A minibinder against a Spirosoma response regulator

The surface covered in this study lies on a response regulator transcription factor from Spirosoma, possibly a single domain of the full protein. It is formed by neighboring helices and adjoining loops, where aliphatic side chains mingle with polar and charged ones. The binder was a helical miniprotein of 77 residues. All structures and outcomes were computed rather than measured, so every effect on binding should be read as a prediction.

Target sequence: MATQILLIEDDVQMRENVAELLTLQGFQVETATNGREGISQALVHSPDLILCDIMMPEVSGYQVLEVVRSNRLISKVPFIFLTAKSDPTDLRRGMELGADDYLTKPFTLQNLLNTIESQLK

Starting binder: SPERERLKRIIRKGLDEKEKGIEKAEREVKSSKSLSPKERREKMRKVEAAKLALRLAREVLEEDDLEVAQRFLDSLD

In silico complex, binder last:
Amino acid sequence: MATQILLIEDDVQMRENVAELLTLQGFQVETATNGREGISQALVHSPDLILCDIMMPEVSGYQVLEVVRSNRLISKVPFIFLTAKSDPTDLRRGMELGADDYLTKPFTLQNLLNTIESQLK
Amino acid sequence: SPERERLKRIIRKGLDEKEKGIEKAEREVKSSKSLSPKERREKMRKVEAAKLALRLAREVLEEDDLEVAQRFLDSLD
């Protein structure tokens, strides 16, 4: 059974590239172009893991995480932030909200896979 | 169709009831004398997440995506 990943990323190039890379690695990938769509897709698909950009207009990655963690159907889904910043304050904020890990852009395929695999154990 | 409009009204009514429950929960958190500051912050974050989910559910409902709106409603406990 293929692991189902939900990728929430508003940058079209990043979204398409990451989705293609993960698909080639054998994952089943669903995508969302913004936080609102991401929450809706998480409810519909019940993914095994969520990759979510932090900085998105209107509904940020932090808000997506808070909704996911408060939702009884998907509250335990592993949640990894994608971010352009490696600021320790952002890591602490994400950990307080219940994120499982953090991946700084730009990342290599190996970094992406290692981070995903560590959360799926 | 008339059946879809009836379902839409049922879902909207359910969201209205959930909104009342969220508002009650918010008042209880704000007025509680037994919560630590950390517990109060945590419960308020959950209240705010529920409010966001409710707002999104109403938007989805008005876009006539009844399946997703129903899933939001079922998850707002």

Each mutant was made from, and compared with, the parent sequence, meaning the best design up to that point. The starting binder could not be placed on the target with confidence.

The E63M/R71M mutant's predicted affinity for the target decreased. Methionine replaced an acid in the binder's second helix and a base in its third, trading charges for flexible, nonpolar chains. Neither design had a reliable pose, so no contact could explain the decline, and the substitutions could not be judged separately. The parent sequence was kept.

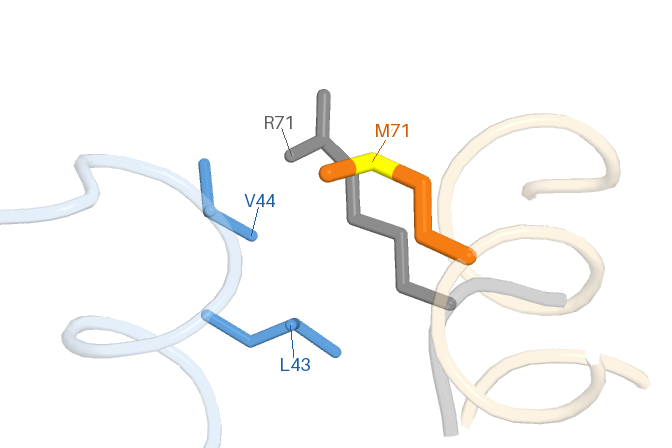
R71M near target Leu43 and Val44, with the old side chain in gray, the new one in orange and target residues in blue. Here and below, any dashes link polar atoms that lie close in one sampled model; the text counts only contacts that most of the models share.

For D77S, the predicted effect on binding was roughly neutral. Serine removed a negative side chain from the binder's C-terminal tail, but the placement stayed uncertain and no contacts could be assigned. Asp77 remained.

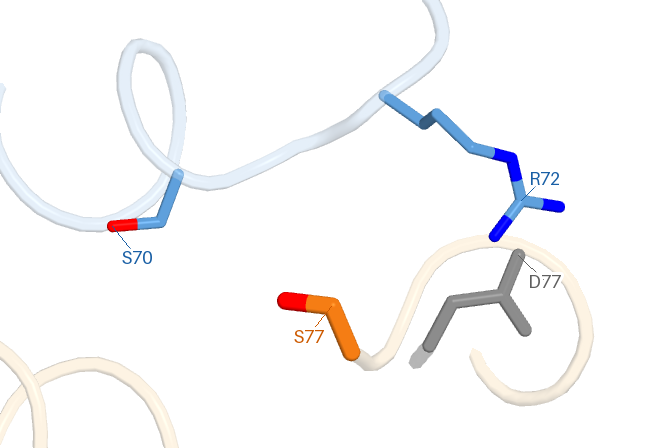
D77S with target Ser70 and Arg72.

The modeling suggested that L52I left affinity lower. Isoleucine is as large as leucine but branches nearer the backbone, which generally suits a helix less well. That may have mattered here in the second helix, although there was no dependable pose to check. Leucine stayed.

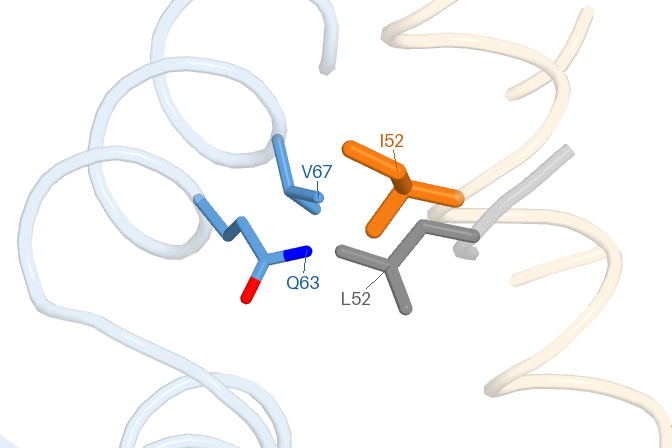
L52I with target Gln63 and Val67.

The computed affinity of the K46R/L52A mutant also decreased. Both substitutions lay in the second helix, the first preserving a positive charge and the second removing most of a hydrophobic side chain. The binder still had no settled position, so the cause was unresolved, and the pair was dropped.

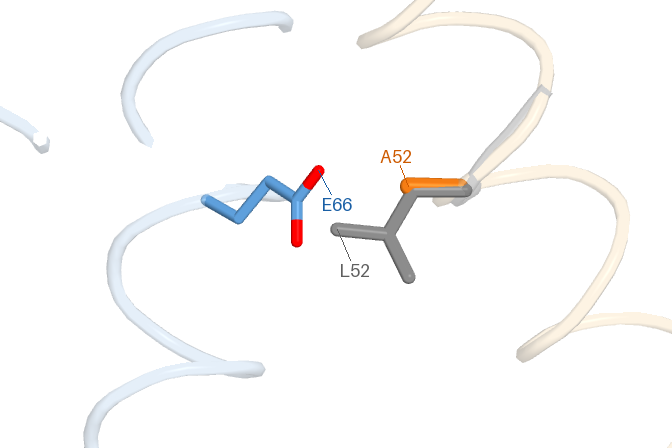
L52A with target Glu66, the old binder laid onto the new pose.

The predicted effect of V68T on binding was strongly favorable. A credible pose emerged, with Thr68 of the binder's third helix resting against target Val44. Threonine keeps valine's branched shape but swaps a methyl for a hydroxyl, which may suit a spot where hydrophobic and polar surfaces meet. No hydrogen bond from it was seen, however, and its packing alone hardly explained so large a gain. This mutant became the parent sequence.

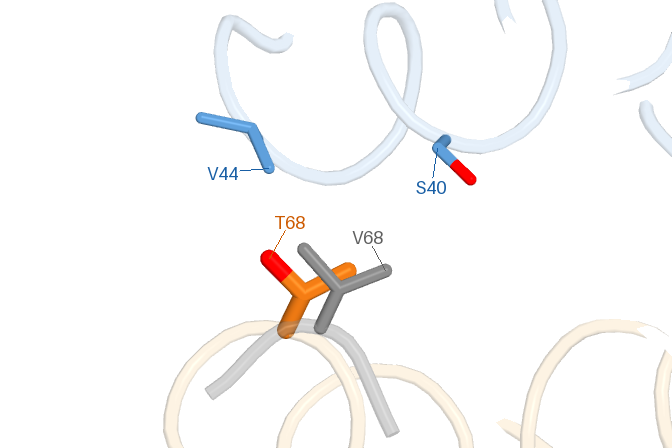
V68T with target Ser40 and Val44.

It appeared that F72Y left predicted affinity higher. In the binder's third helix, Phe72 had lain against target Ile39, Ser40 and Leu43. Tyrosine preserved that packing and added hydrogen bonding to the side chain and backbone of Ser40. The likely lesson was that a ring could cover the hydrophobic patch while its hydroxyl served a polar neighbor. Tyr72 was carried forward.

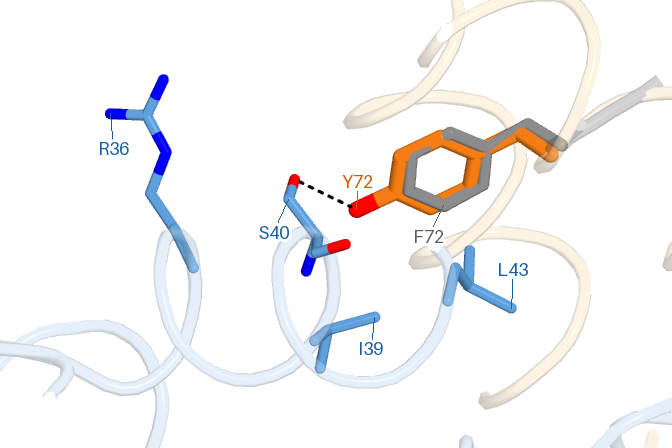
F72Y with target Arg36, Ile39, Ser40 and Leu43.

The S75M mutant's modeled affinity fell. Ser75, at the end of the binder's third helix, had hydrogen-bonded to target Asn71 and touched Leu73. Methionine instead packed against target Leu43, Val67 and Asn71. Binder Leu52 gained contact with target Gln63, but the backbone of binder Asp74 lost its hydrogen bond to target Arg72. The added packing apparently did not repay the lost polar contacts along this target loop, and serine was retained.

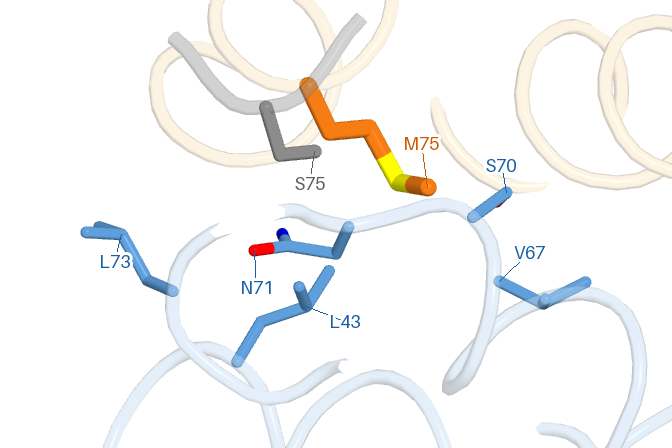
S75M with target Leu43, Val67, Ser70, Asn71 and Leu73.

For L52R, the computed effect on binding was strongly unfavorable. Binder Leu52 had been nestled against target Val59 and Val67, and with arginine there the pose was no longer trustworthy. A long, charged side chain would be costly to bury against valines, which probably accounted for the collapse. The parent sequence stood.

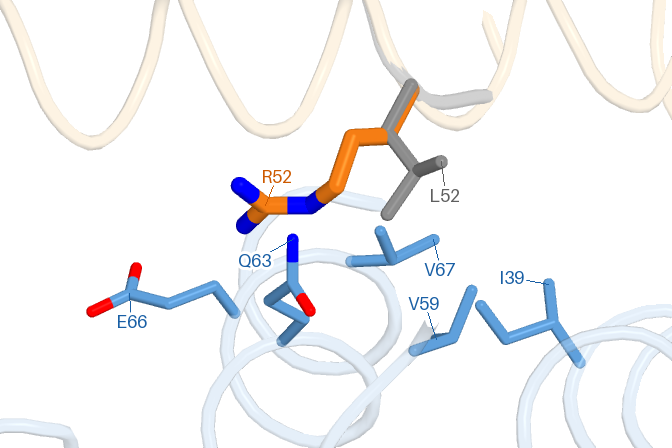
L52R with target Ile39, Val59, Gln63, Glu66 and Val67, the mutant laid onto the earlier design's pose.

By the prediction, S75F left affinity lower. Like methionine, phenylalanine exchanged serine's hydrogen bond to target Asn71 and contact with Leu73 for packing on Leu43, Val67 and Asn71. Binder Leu52 again reached target Gln63, and binder Asp74 again lost its bond to target Arg72. Binder Arg71 also lost a hydrogen bond to the backbone of target Leu43. Bulk at position 75 seemed to disturb its neighbors, and the substitution was discarded.

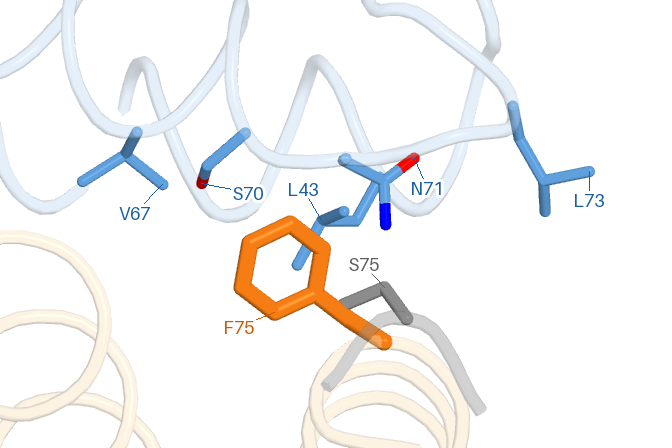
S75F with target Leu43, Val67, Ser70, Asn71 and Leu73.

The K24R/S75G mutant's predicted affinity increased. Binder residue 24, in the first helix, had no lasting contact with the target as lysine or arginine. Gly75 gave up serine's contacts and formed a backbone-to-backbone hydrogen bond with target Arg72, perhaps because having no side chain let the main chains approach. Binder Leu52 gained target Gln63 and binder Arg71 gained target Leu73, while binder Ala49, Leu52 and Leu56 lost target Val67, Val59 and Ile39, respectively. Glycine was the more obvious contributor, but it was not tested alone. Both substitutions entered the parent sequence.

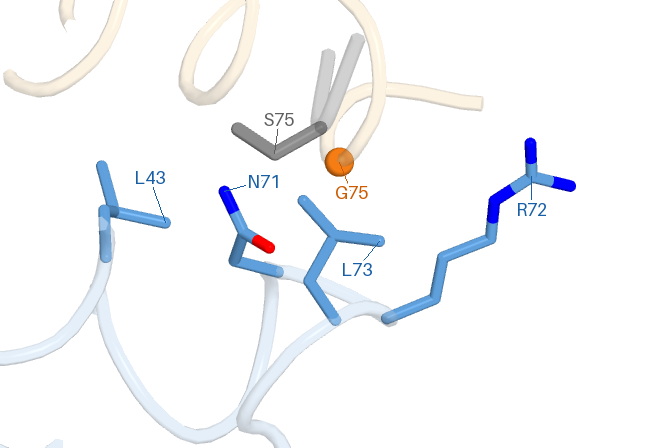
S75G with target Leu43, Asn71, Arg72 and Leu73.

The modeled effect of R71K/L76F on binding was favorable. Binder Arg71 had hydrogen-bonded to the backbone of target Leu43 and packed on Leu43 and Leu73. Lysine lacked that bond and lay along Leu43 and Val44, presumably using its hydrocarbon stem. In the binder's tail, Leu76 had only grazed target Asn71, and Phe76 only grazed Arg72. These contacts did not clearly explain the gain or assign it to either substitution. Both were carried forward.

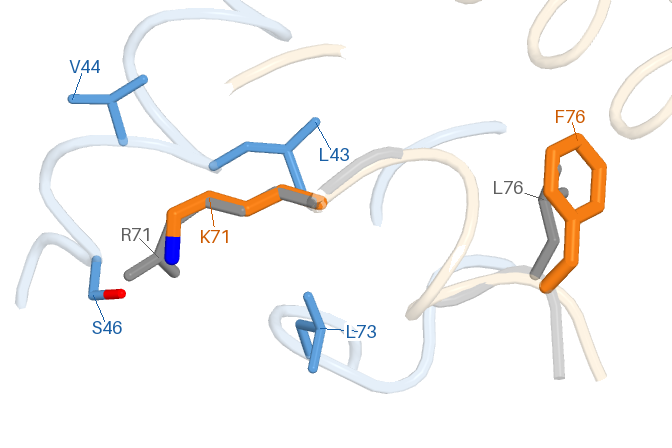
R71K/L76F with target Leu43, Val44, Ser46 and Leu73.

It seemed that R45W/E59Q left predicted affinity far lower. In the binder's second helix, Arg45 had formed a salt bridge with target Glu66 and leaned on Leu97, while Glu59 had formed a salt bridge with target Arg36. Tryptophan packed on target Glu96 and Leu97, and glutamine still hydrogen-bonded to Arg36, but neither could pair charges. Losing the bridges plausibly caused the drop, in unknown proportions. The parent sequence was unchanged.

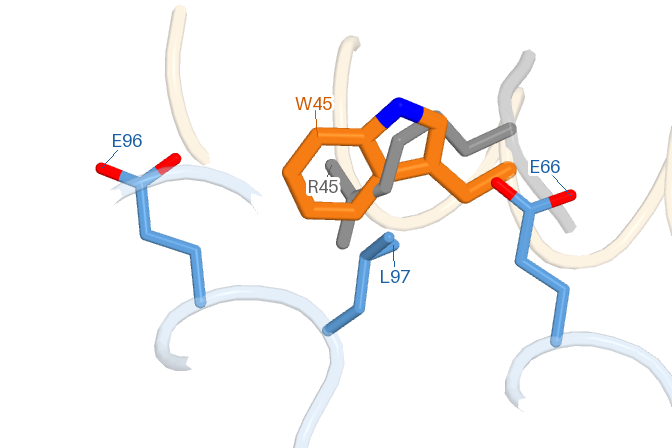
R45W with target Glu66, Glu96 and Leu97.

The K71I/Y72I mutant's computed affinity decreased sharply. Binder Lys71 had covered target Leu43 and Val44, and binder Tyr72 had covered Ile39 and Leu43, by now without its hydrogen bonding to Ser40. With isoleucine at both positions, the model could no longer place the binder reliably. Shorter, branched side chains may have failed to span the patch, or strained the third helix. Neither was adopted.

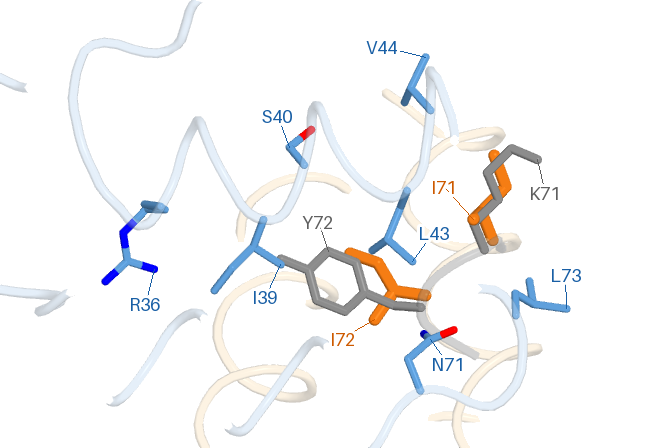
K71I/Y72I with target Arg36, Ile39, Ser40, Leu43, Val44, Asn71 and Leu73.

For R41A, the expected effect on binding was about neutral. This position in the binder's second helix made no persistent target contact before or after, so there was apparently little to lose. Arg41 stayed in the parent sequence.

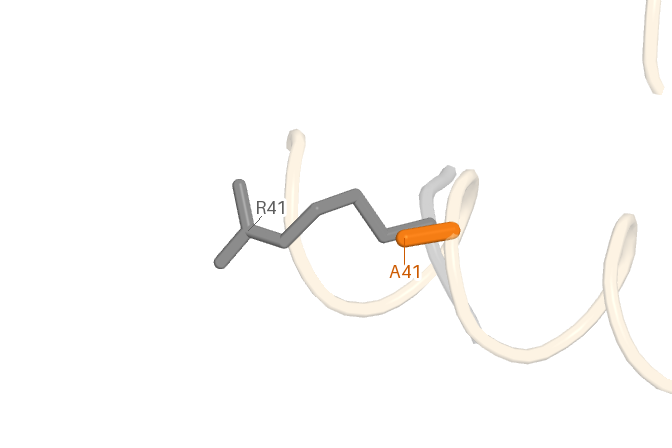
R41A, with no target residue close enough to be drawn.

The calculations indicated that L52M/K71I left affinity lower. Binder Met52 kept leucine's contacts with target Gln63 and Val67 and added Val59, while Ile71 packed on Leu43 and Val44 as lysine had. Binder Ala49 and Leu56 regained target Val67 and Ile39, and Tyr72 again hydrogen-bonded to Ser40, although Thr68 lost its packing on that serine. The contacts gave no clear reason for the decline, and the mutant was set aside. Because the pose survived K71I here, Y72I became the likelier cause of the earlier collapse.

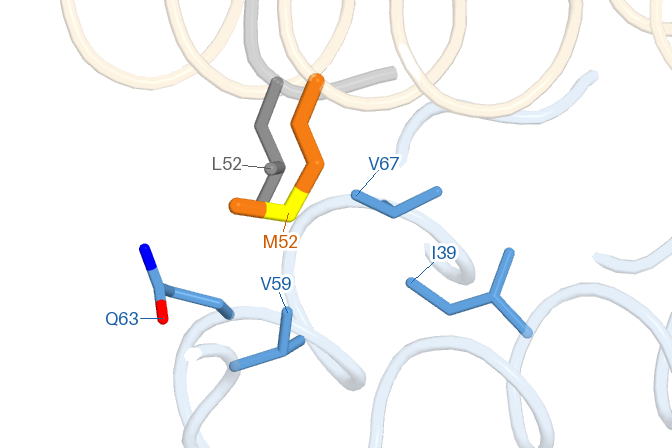
L52M with target Ile39, Val59, Gln63 and Val67.

The R45Y/G75W mutant's predicted affinity dropped steeply. Binder Tyr45 touched target Glu96 and Leu97 but lacked arginine's salt bridge to Glu66. Trp75 spread over target Leu43, Val67, Ser70 and Asn71, and the backbone bonds from binder residues 74 and 75 to target Arg72 disappeared. Binder Thr68 and Lys71 lost target Ser40 and Leu43, respectively, while Ala49 gained Val67. Binder Arg41 paired with target Glu96 but also approached the like-charged Arg92. Either substitution could have been harmful, as each echoed an earlier loss, and neither was kept.

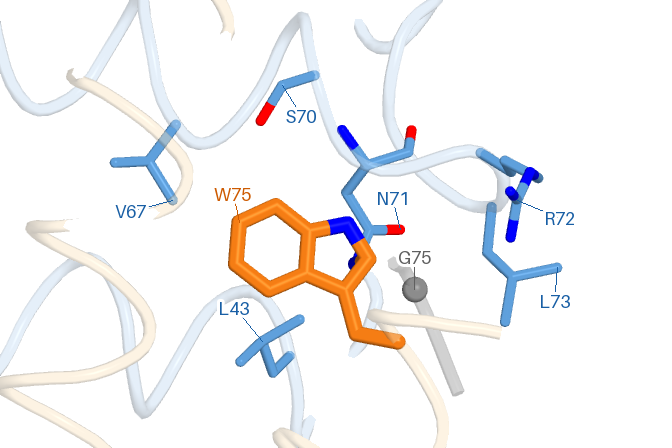
G75W with target Leu43, Val67, Ser70, Asn71, Arg72 and Leu73.

The computed effect of R45A/A53F on binding was strongly unfavorable. Binder Ala45 scarcely reached target Glu66, giving up both the salt bridge and the contact with Leu97. Nearby in the second helix, Phe53 extended alanine's contact with target Val67 to Ile39 and Leu43. Binder Ala49 and Leu56 gained target Val67 and Ile39, and Tyr72 hydrogen-bonded to Ser40, while Thr68 lost that serine. The missing bridge was again a plausible cause, though crowding by the ring could not be excluded. The parent sequence was retained.

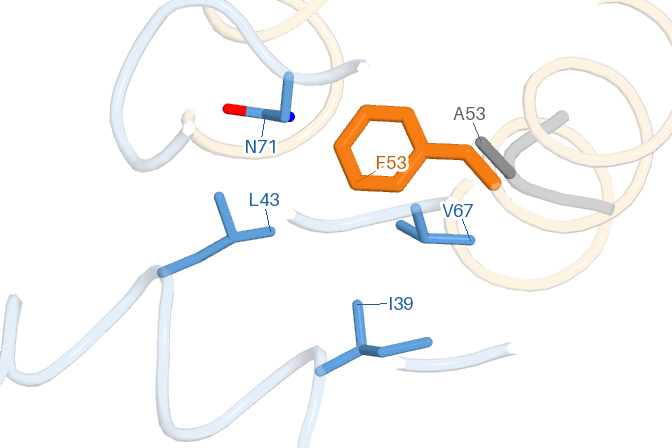
A53F with target Ile39, Leu43, Val67 and Asn71.

It appeared that A49L left modeled affinity lower. Binder Ala49, in the second helix, had packed against target Glu66. Leucine reached Val67 as well, but Arg45, one helical turn away, lost contact with target Leu97. The larger side chain may have nudged its neighbor aside or shielded the charge of Glu66. Alanine was kept.

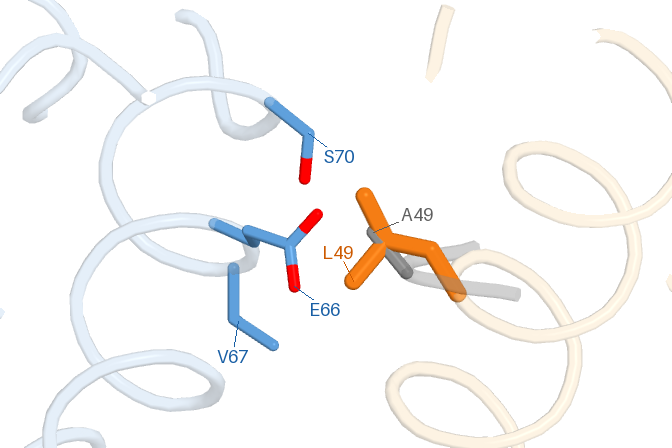
A49L with target Glu66, Val67 and Ser70.

The best design overall carried K24R/V68T/R71K/F72Y/S75G/L76F. Its predicted binding was far better than that of the starting binder, and its interface was modeled with confidence.

Final binder: SPERERLKRIIRKGLDEKEKGIERAEREVKSSKSLSPKERREKMRKVEAAKLALRLAREVLEEDDLETAQKYLDGFD

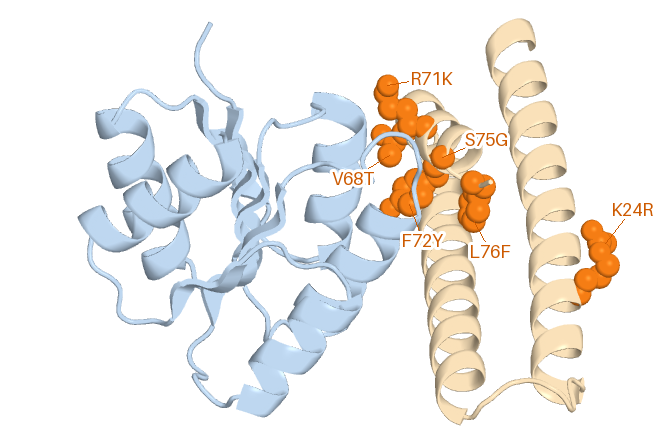
The whole final complex, with the target in pale blue, the binder in pale orange and side chains that differ from the start as orange spheres.

For this target, the predictions favored a hydrophobic center bordered by paired charges. On the binder's second helix, Leu52 and Ala53 covered target Val67, Ala49 sat against Glu66, and Leu56 lay along Arg36. Around them, binder Arg45 paired with target Glu66, and binder Glu59 and Glu63 with target Arg36. Every mutant lacking Arg45 fared much worse, although each carried a second substitution.

On the third helix, the predictions favored threonine at 68, beside target Ser40 and Val44, and tyrosine at 72, over Ile39 and Leu43, even though the tyrosine's hydrogen bonding did not persist. Lysine at 71 and glycine at 75 belonged to improved pairs. The lysine covered target Leu43 and Val44, while the glycine joined binder Asp74 in backbone bonding to target Arg72, which also formed a salt bridge with binder Asp77.

The models argued against a positive charge at binder position 52, bulk at 49 or 75 and possibly 53, paired isoleucines at 71 and 72, and removal of the flanking salt bridges. Larger side chains often touched more of the target yet were predicted to bind less well, so close fit and preserved polar contacts were the better guide.